# Mutating a nanobody against a Bacillus TraD/TraG protein

The target is a TraD/TraG TraM recognition site domain-containing protein from Bacillus.

Target sequence: MNEVLSEKYQTIKFTDEVVNMFADILEQDEILYSVFLYIGNVVNKQFQETTYMRGISINEIVENVVIDRRVKKTKGKSYSLEVERTNISRRSAEISVSTLSSMSLIYEKTMHPYKFLILTYRGQQVLIELGKRKKSE

Starting nanobody, numbered sequentially along the chain: EVQLVESGGGVVQPGRSLRLSCAASGFSIRDSNMHWVRQAPGKGLEWIGNIFGEDLTKYNPSLKSLVTISRDDSTNTLYLQMNSLRAEDTAIYYCARLDQFKGRLEYWGKGTLVTVSS

Structure prediction before any mutation:
Amino acid sequence: MNEVLSEKYQTIKFTDEVVNMFADILEQDEILYSVFLYIGNVVNKQFQETTYMRGISINEIVENVVIDRRVKKTKGKSYSLEVERTNISRRSAEISVSTLSSMSLIYEKTMHPYKFLILTYRGQQVLIELGKRKKSE
Amino acid sequence: EVQLVESGGGVVQPGRSLRLSCAASGFSIRDSNMHWVRQAPGKGLEWIGNIFGEDLTKYNPSLKSLVTISRDDSTNTLYLQMNSLRAEDTAIYYCARLDQFKGRLEYWGKGTLVTVSS
């Protein structure tokens, strides 16, 4: 969400049913899930340490979000597919941020020349639900 | 007008329990992300925990076994239960409401002093 819409609708929350739906959607998309959890966990840690949510940048996402990826390894004239832990691409980070913003789970706050990503109220609801699911596993 | 008023502080012996209250007016605590924070003499703010949504609580890991946050929506009152109090728990205790848009605790009470002394 942009900053203006985020302020206007800052008290709007999801019903439990909508929270569960978005939690399910995130769990089906490894990259989107990893990006969302990273934003939420970092912003919550900022708050725990300073009582302030600065947010995080797309650069921080690219630098810190790692996924399992099948990569080709050349062996002479053939190759094998191996699993490697790699950082997400910047394009994947940008697509994920755009998707989470369109789901109204995050918003972008401009502190020129920087842009920071923060959870909305609705994003906090979904993060808490994902945390509950993780504990029950 | 948003107001938060903490109460229940005082002098208490080590090892005892104490429950602090935070009476809220001008808004509904049920719809808010409510926090407890403390400040020991000569130290910075320490986050204790919060309550959000349908009684979802989260605590500072260093305090998790010693505190419980609850609320009573019918009286619009937030609670902090503290057990096994120690001298290092001496502090001013604040309740506060998070402004999600600004990313900070925006509305604070005046605080209530808890002194743990033998």

All structures and binding outcomes described here are predicted by a computational model, not measured.

## L56Q

Problem: Leu56, in the binder's CDR2, rests against target Ile128 and Lys132. How does the polar glutamine of L56Q fare there?

Solution: The mutant underperforms in silico, so the starting design remains the reference. The model finds no reliable pose for it. Glutamine probably suits Ile128 and the hydrocarbon stem of Lys132 less well than leucine does.

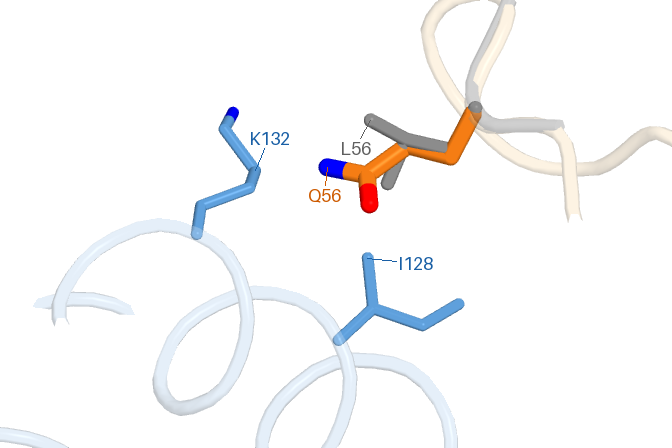
L56Q laid onto the reference pose near Ile128 and Lys132, with the old side chain gray, the new one orange and target residues blue. Dashes in these pictures mark polar contacts in a single prediction; the text follows the consensus of the predictions, so the two can differ.

## D99T

Problem: Binder Asp99, in CDR3, only grazes target Gln10. Does D99T matter?

Solution: It is predicted to weaken binding and is dropped. The mutant's placement is uncertain, and so faint an original contact explains little. Threonine branches next to the backbone and may alter the loop's shape.

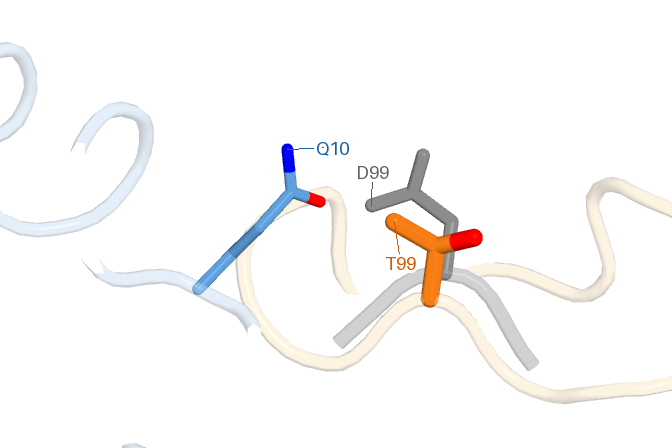
D99T beside target Gln10.

## F52Y

Problem: Phe52 of the binder's CDR2 nestles among target Tyr121, Gln124, Gln125 and Ile128. What follows when F52Y adds a hydroxyl?

Solution: Predicted binding weakens sharply, and Phe52 stays. No trustworthy pose emerges, but a plausible cause is that the hydroxyl needs room and must shed water to lie against this helix.

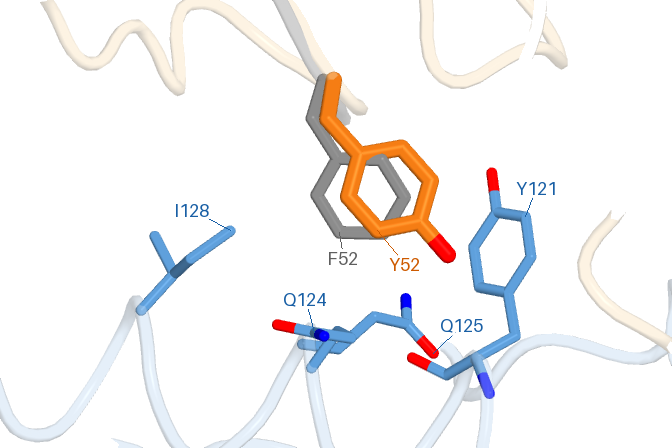
F52Y laid onto the reference pose, with target Tyr121, Gln124, Gln125 and Ile128.

## L105I

Problem: Binder Leu105, in CDR3, lies against target Phe47. What does L105I, a swap between isomers, do?

Solution: The mutant underperforms badly in silico and is discarded. Its contacts cannot be assigned with confidence. Since size and hydrophobicity are nearly unchanged, the shifted branch point probably spoils the fit to Phe47 or the local backbone shape.

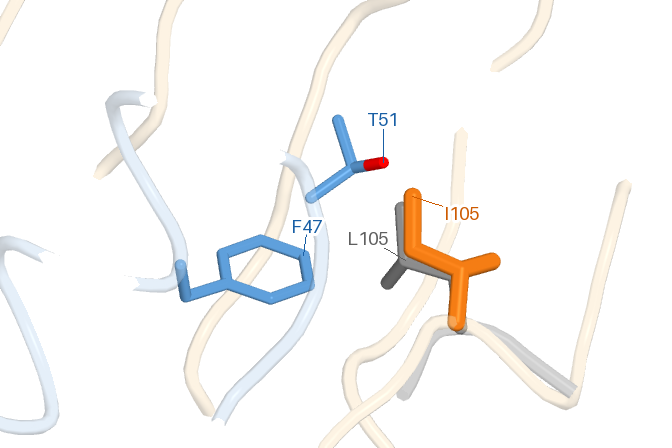
L105I with target Phe47 and Thr51.

## G103V

Problem: Gly103 in the binder's CDR3 shares a backbone-to-backbone hydrogen bond with target Met53. What happens when G103V gives it a side chain?

Solution: The mutation is predicted to weaken binding greatly, so glycine is kept. The model cannot settle on a pose. Glycine permits close approaches and backbone angles that valine resists, and the bond to Met53 may depend on these.

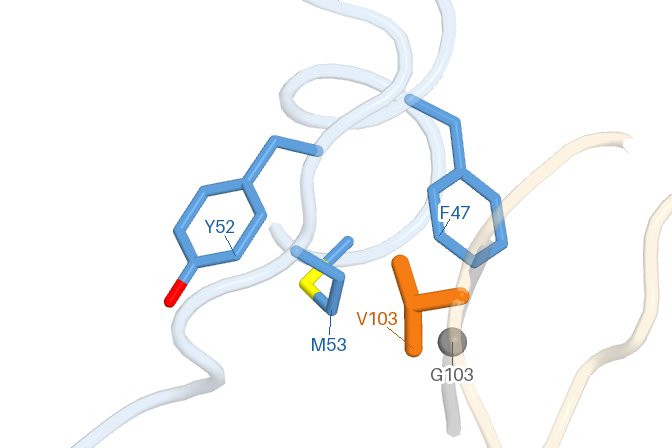
G103V with target Phe47, Tyr52 and Met53.

## S32Y

Problem: Binder Ser32, in CDR1, makes only glancing contact with target Tyr121. How does the much larger side chain of S32Y fare?

Solution: S32Y is predicted to strengthen binding, and the mutant becomes the reference. Tyr32 leans on target Thr11. Elsewhere, binder Arg30 and Gly53 gain backbone hydrogen bonds to target Lys13 and Tyr121 respectively, and binder Leu56 reaches target Gln125. The salt bridge from binder Asp31 to target Lys13 is lost. The benefit may come from this wider resettling as much as from the ring itself.

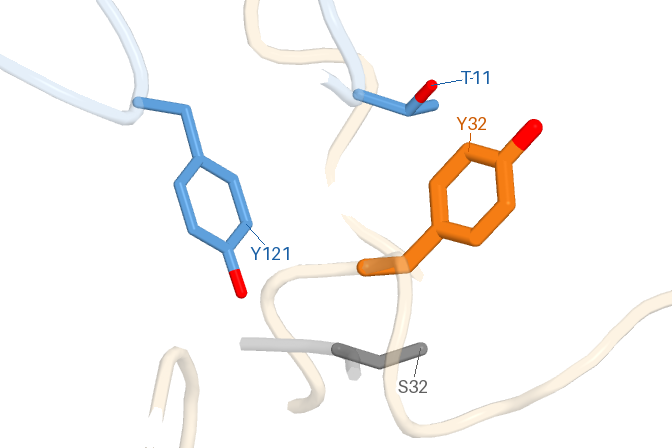
S32Y with target Thr11 and Tyr121.

## K58Q

Problem: Lys58 in the binder's CDR2 just brushes target Asn44. What comes of removing its charge with K58Q?

Solution: This mutant outperforms the reference in silico and replaces it, carrying S32Y+K58Q forward. Gln58 settles against target Ile128. A shorter, neutral side chain is probably easier to place beside that hydrophobic residue than lysine is.

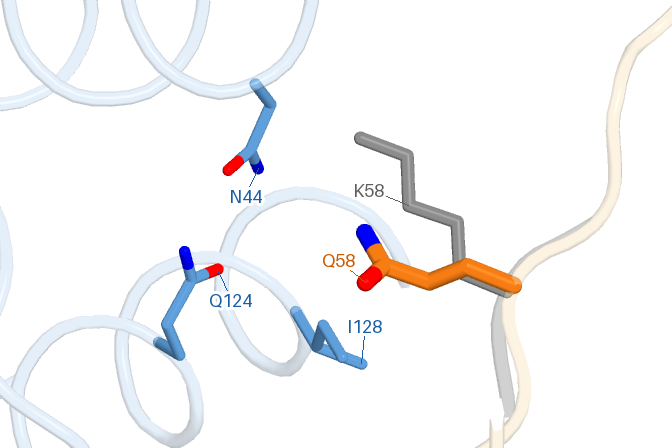
K58Q with target Asn44, Gln124 and Ile128.

## L98F

Problem: Binder Leu98, in CDR3, sits against target Phe47. How does L98F, which offers an aromatic partner, compare?

Solution: It underperforms in silico, and leucine stays. Phe98 touches both Phe47 and Met53 of the target, yet added contact need not mean a better fit. The larger, rigid ring may crowd this patch.

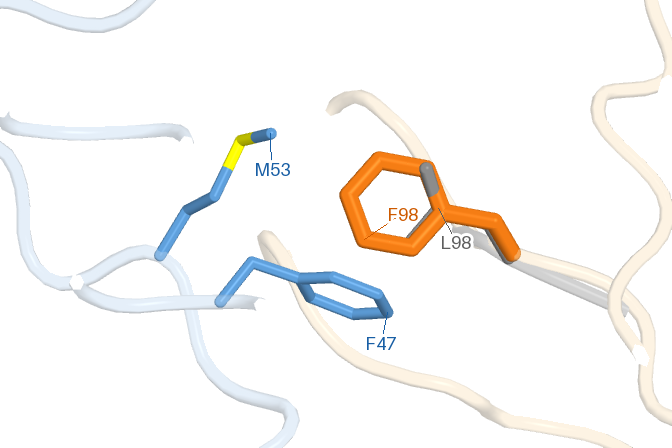
L98F with target Phe47 and Met53.

## E54K

Problem: Glu54 of the binder's CDR2 lies just within reach of target Asp16, another acid. What does the charge reversal E54K do?

Solution: Predicted binding is about the same, and the reference stands. Lys54 does form a salt bridge with Asp16. Competition from water and the cost of immobilizing lysine may cancel the attraction.

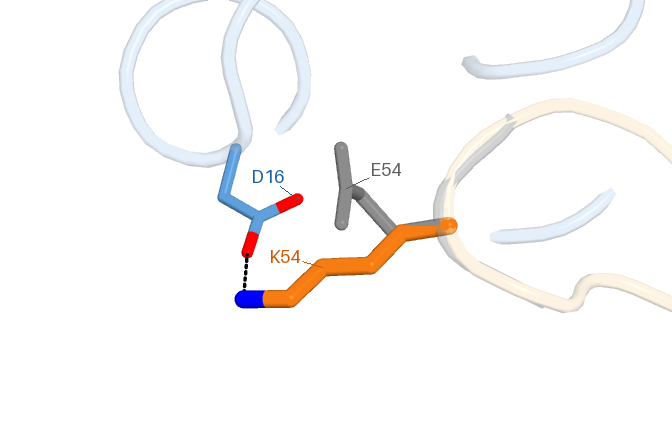
E54K beside target Asp16.

## D99N

Problem: Binder Asp99 still skims target Gln10 from CDR3. What is the effect of D99N, which keeps the shape and removes the charge?

Solution: The mutant ties with the reference in silico and is not adopted. Asn99 meets Gln10 just as lightly. Set beside D99T, this suggests that shape matters more than charge here, although the two were tried on different references.

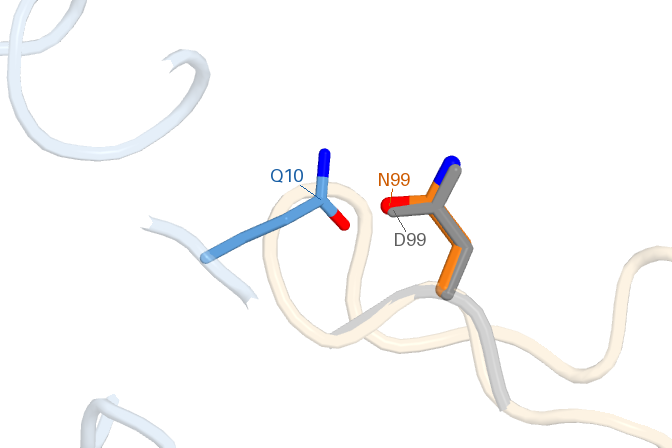
D99N beside target Gln10.

## F101T

Problem: Phe101 in the binder's CDR3 spreads across target Glu3, Ser6, Glu7, Gln10 and Tyr107, with a backbone hydrogen bond to Tyr107. How does the small, polar replacement in F101T fare?

Solution: Predicted binding hardly changes, and the reference keeps Phe101. Thr101 retains the Tyr107 bond and contact with Glu7 and Tyr107, while hydrogen bonding to the Ser6 side chain and the backbones of Ser6 and Glu7. Binder Gln100 gains a backbone bond to target Tyr107, and binder Arg30 no longer holds its positive charge near target Lys13. These changes may offset the lost ring.

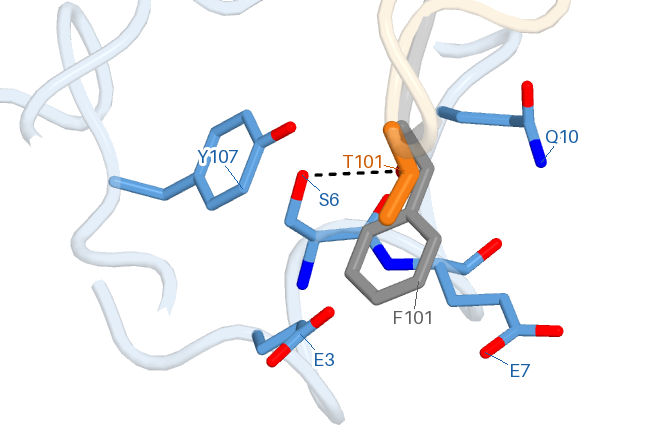
F101T with target Glu3, Ser6, Glu7, Gln10 and Tyr107.

## L98Y

Problem: Binder Leu98 presses on target Phe47 from CDR3. What happens with L98Y, which brings a ring and a hydroxyl?

Solution: L98Y is predicted to weaken binding severely and is rejected. Tyr98 still meets Phe47, but contacts change further along the loop. Binder Phe101 loses its packing and backbone bond with target Tyr107, while binder Gln100 takes up both and leaves target Tyr121. Accommodating the bulky, polar-tipped ring seems to displace CDR3.

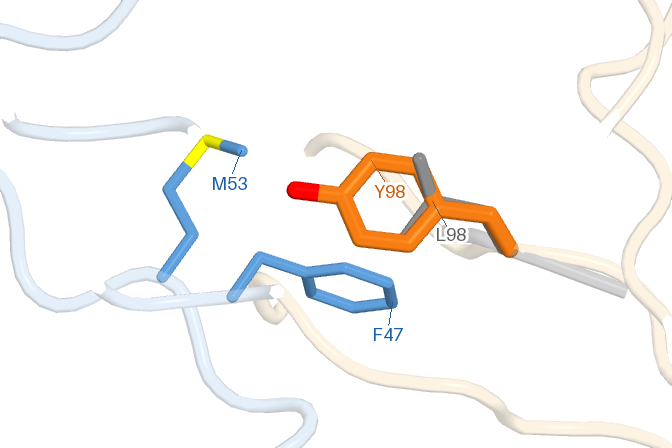
L98Y with target Phe47 and Met53.

## F101V

Problem: Binder Phe101, in CDR3, covers target Glu3, Ser6, Glu7, Gln10 and Tyr107. What does F101V do, with a small side chain that cannot hydrogen bond?

Solution: The mutant performs much like the reference in silico, which stays in place. Val101 gives up Glu3 but keeps the other contacts, including the backbone bond to Tyr107. Phenylalanine, threonine and valine all preserve that bond, so it may matter more than side-chain size.

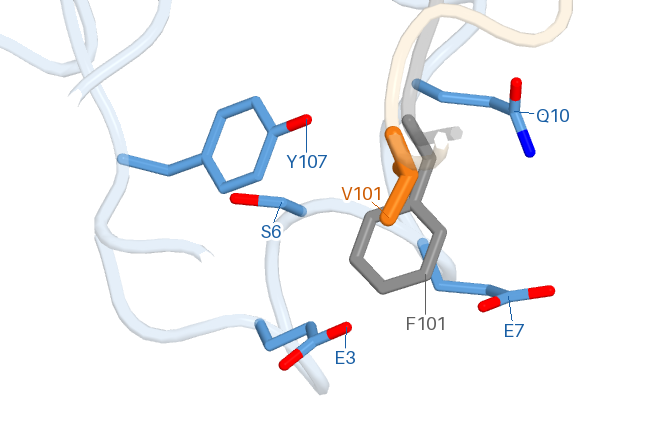
F101V with target Glu3, Ser6, Glu7, Gln10 and Tyr107.

## Q58T

Problem: Gln58 in the binder's CDR2 rests on target Ile128. Does shortening it with Q58T make a difference?

Solution: Computed binding stays about level, and Gln58 is retained. Thr58 also reaches Ile128, consistent with a position that accepts different neutral side chains able to make this contact.

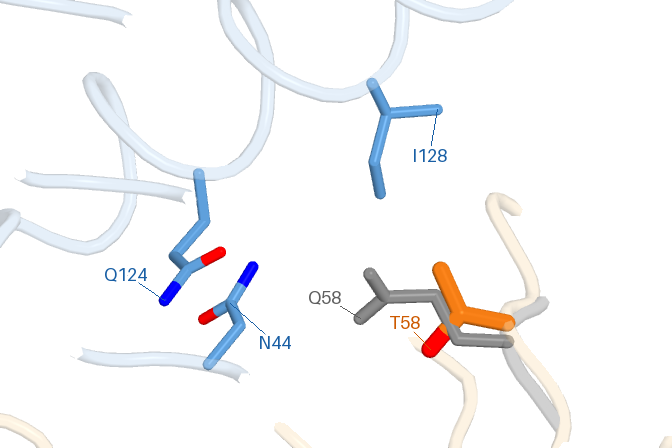
Q58T with target Asn44, Gln124 and Ile128.

## G53E

Problem: Binder Gly53, in CDR2, makes a backbone hydrogen bond to target Tyr121. What results when G53E adds an acidic side chain?

Solution: The mutation is predicted to weaken binding and is left behind. Glu53 hydrogen bonds to target Tyr121 and Gln125 and lies against the latter, while binder Leu56 loses its hold on Gln125. The new bonds may not repay that loss and the cost of partly burying a charge.

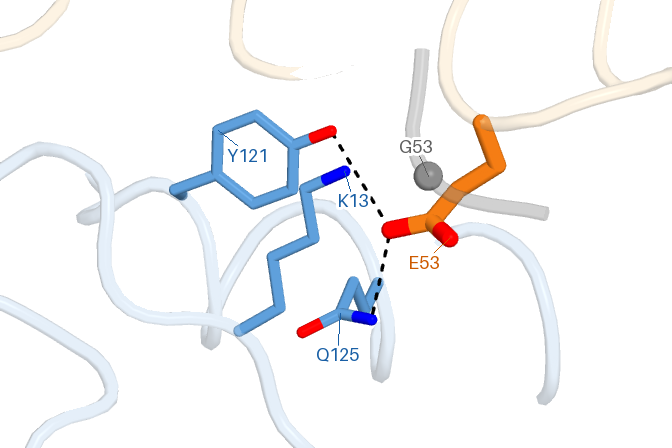
G53E with target Lys13, Tyr121 and Gln125.

## F52Y on S32Y+K58Q

Problem: Binder Phe52, in CDR2, still contacts target Tyr121, Gln124, Gln125 and Ile128. How does F52Y fare on the present reference?

Solution: It underperforms in silico, so phenylalanine remains. This time there is a pose to inspect: Tyr52 hydrogen bonds to the backbone of target Gln124, but neither it nor binder Leu56 packs against Gln125. The hydroxyl appears to gain its bond at the expense of a close fit.

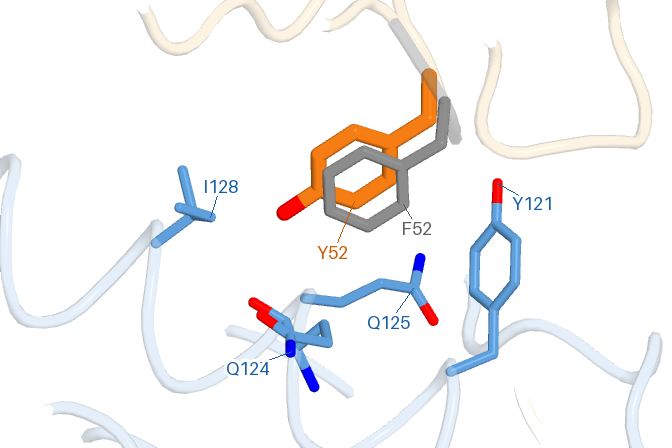
F52Y with target Tyr121, Gln124, Gln125 and Ile128.

## D31E

Problem: Asp31 in the binder's CDR1 has only marginal contact with target Thr11 and Tyr121. What does lengthening it through D31E change?

Solution: Predicted binding is essentially unchanged, as is the reference. Glu31 makes the same faint contacts and does not restore the earlier salt bridge to target Lys13, suggesting that this side chain now contributes little.

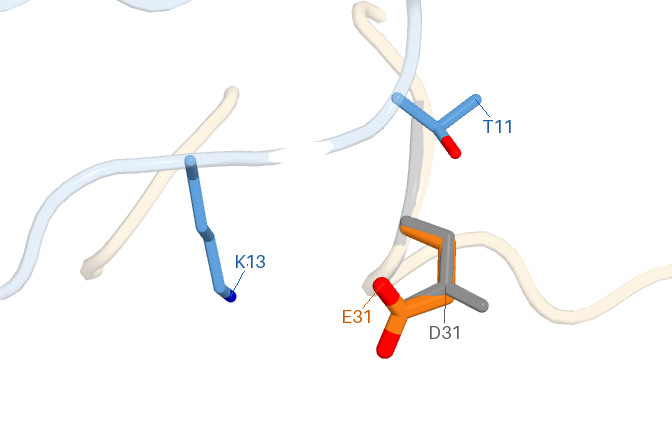
D31E with target Thr11 and Lys13.

## Y32E

Problem: Binder Tyr32, in CDR1, lies against target Thr11. What happens when Y32E trades the ring for a carboxylate?

Solution: The mutant roughly matches the reference in silico, and Tyr32 is kept. Glu32 only skirts target Thr11 and Tyr121, while binder Phe101 gains a backbone hydrogen bond to target Gln10. That bond may compensate, or the ring may be dispensable. The contacts leave the earlier gain over serine partly unexplained.

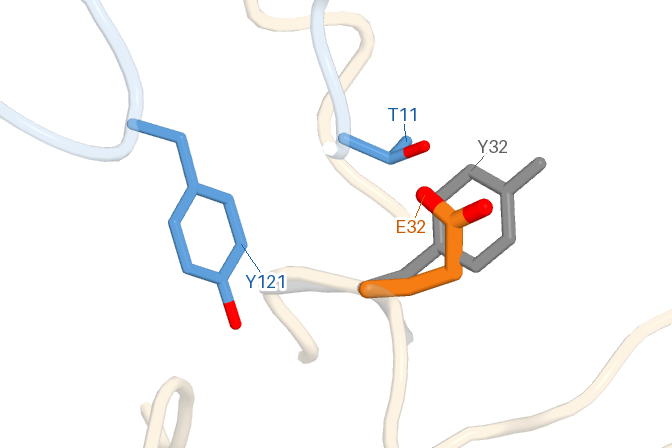
Y32E with target Thr11 and Tyr121.

## S32Y+K58Q

The best design overall is S32Y+K58Q. It far outperforms the starting nanobody in silico, although its interface is predicted with only moderate confidence.

Final sequence: EVQLVESGGGVVQPGRSLRLSCAASGFSIRDYNMHWVRQAPGKGLEWIGNIFGEDLTQYNPSLKSLVTISRDDSTNTLYLQMNSLRAEDTAIYYCARLDQFKGRLEYWGKGTLVTVSS

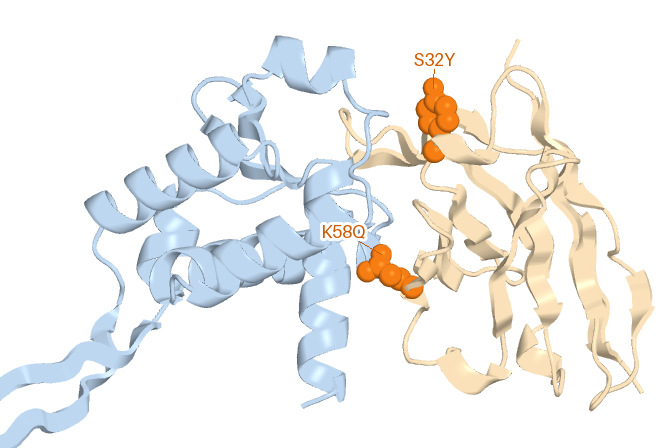
The whole final complex, with the target pale blue, the binder pale orange and the side chains of S32Y+K58Q as orange spheres.

## What this target wants from a binder

The predictions favor closely fitted hydrophobic side chains on two patches. Target Phe47 is met by binder His35, Trp47, Leu98 and Leu105. The first two are untested, but leucine is preferred to aromatic rings at 98 and even to isoleucine at 105. The target helix bearing Tyr121, Gln124, Gln125 and Ile128 favors phenylalanine at binder position 52, leucine at 56 and a neutral residue such as glutamine or threonine at 58.

Hydrogen bonds involving the backbone complete the modelled interface, linking binder Arg30, Gly53, Gln100, Phe101, Lys102 and Gly103 to target Lys13, Tyr121, Leu119, Tyr107, Lys109 and Met53 respectively. The predictions favor keeping both glycines, along with aspartate or asparagine at binder position 99.

Other binder positions allow more freedom. Tyrosine is favored over serine at 32, though glutamate does about as well as tyrosine. Position 101 accepts threonine or valine, 31 takes either acid, and 54 takes either charge.

The changes to avoid, by these predictions, are added polarity at binder positions 52 and 56, added bulk at 53, 98 and 103, and branching next to the backbone at 99 and 105. A new hydrogen bond or salt bridge does not by itself improve predicted binding, especially when it displaces existing packing.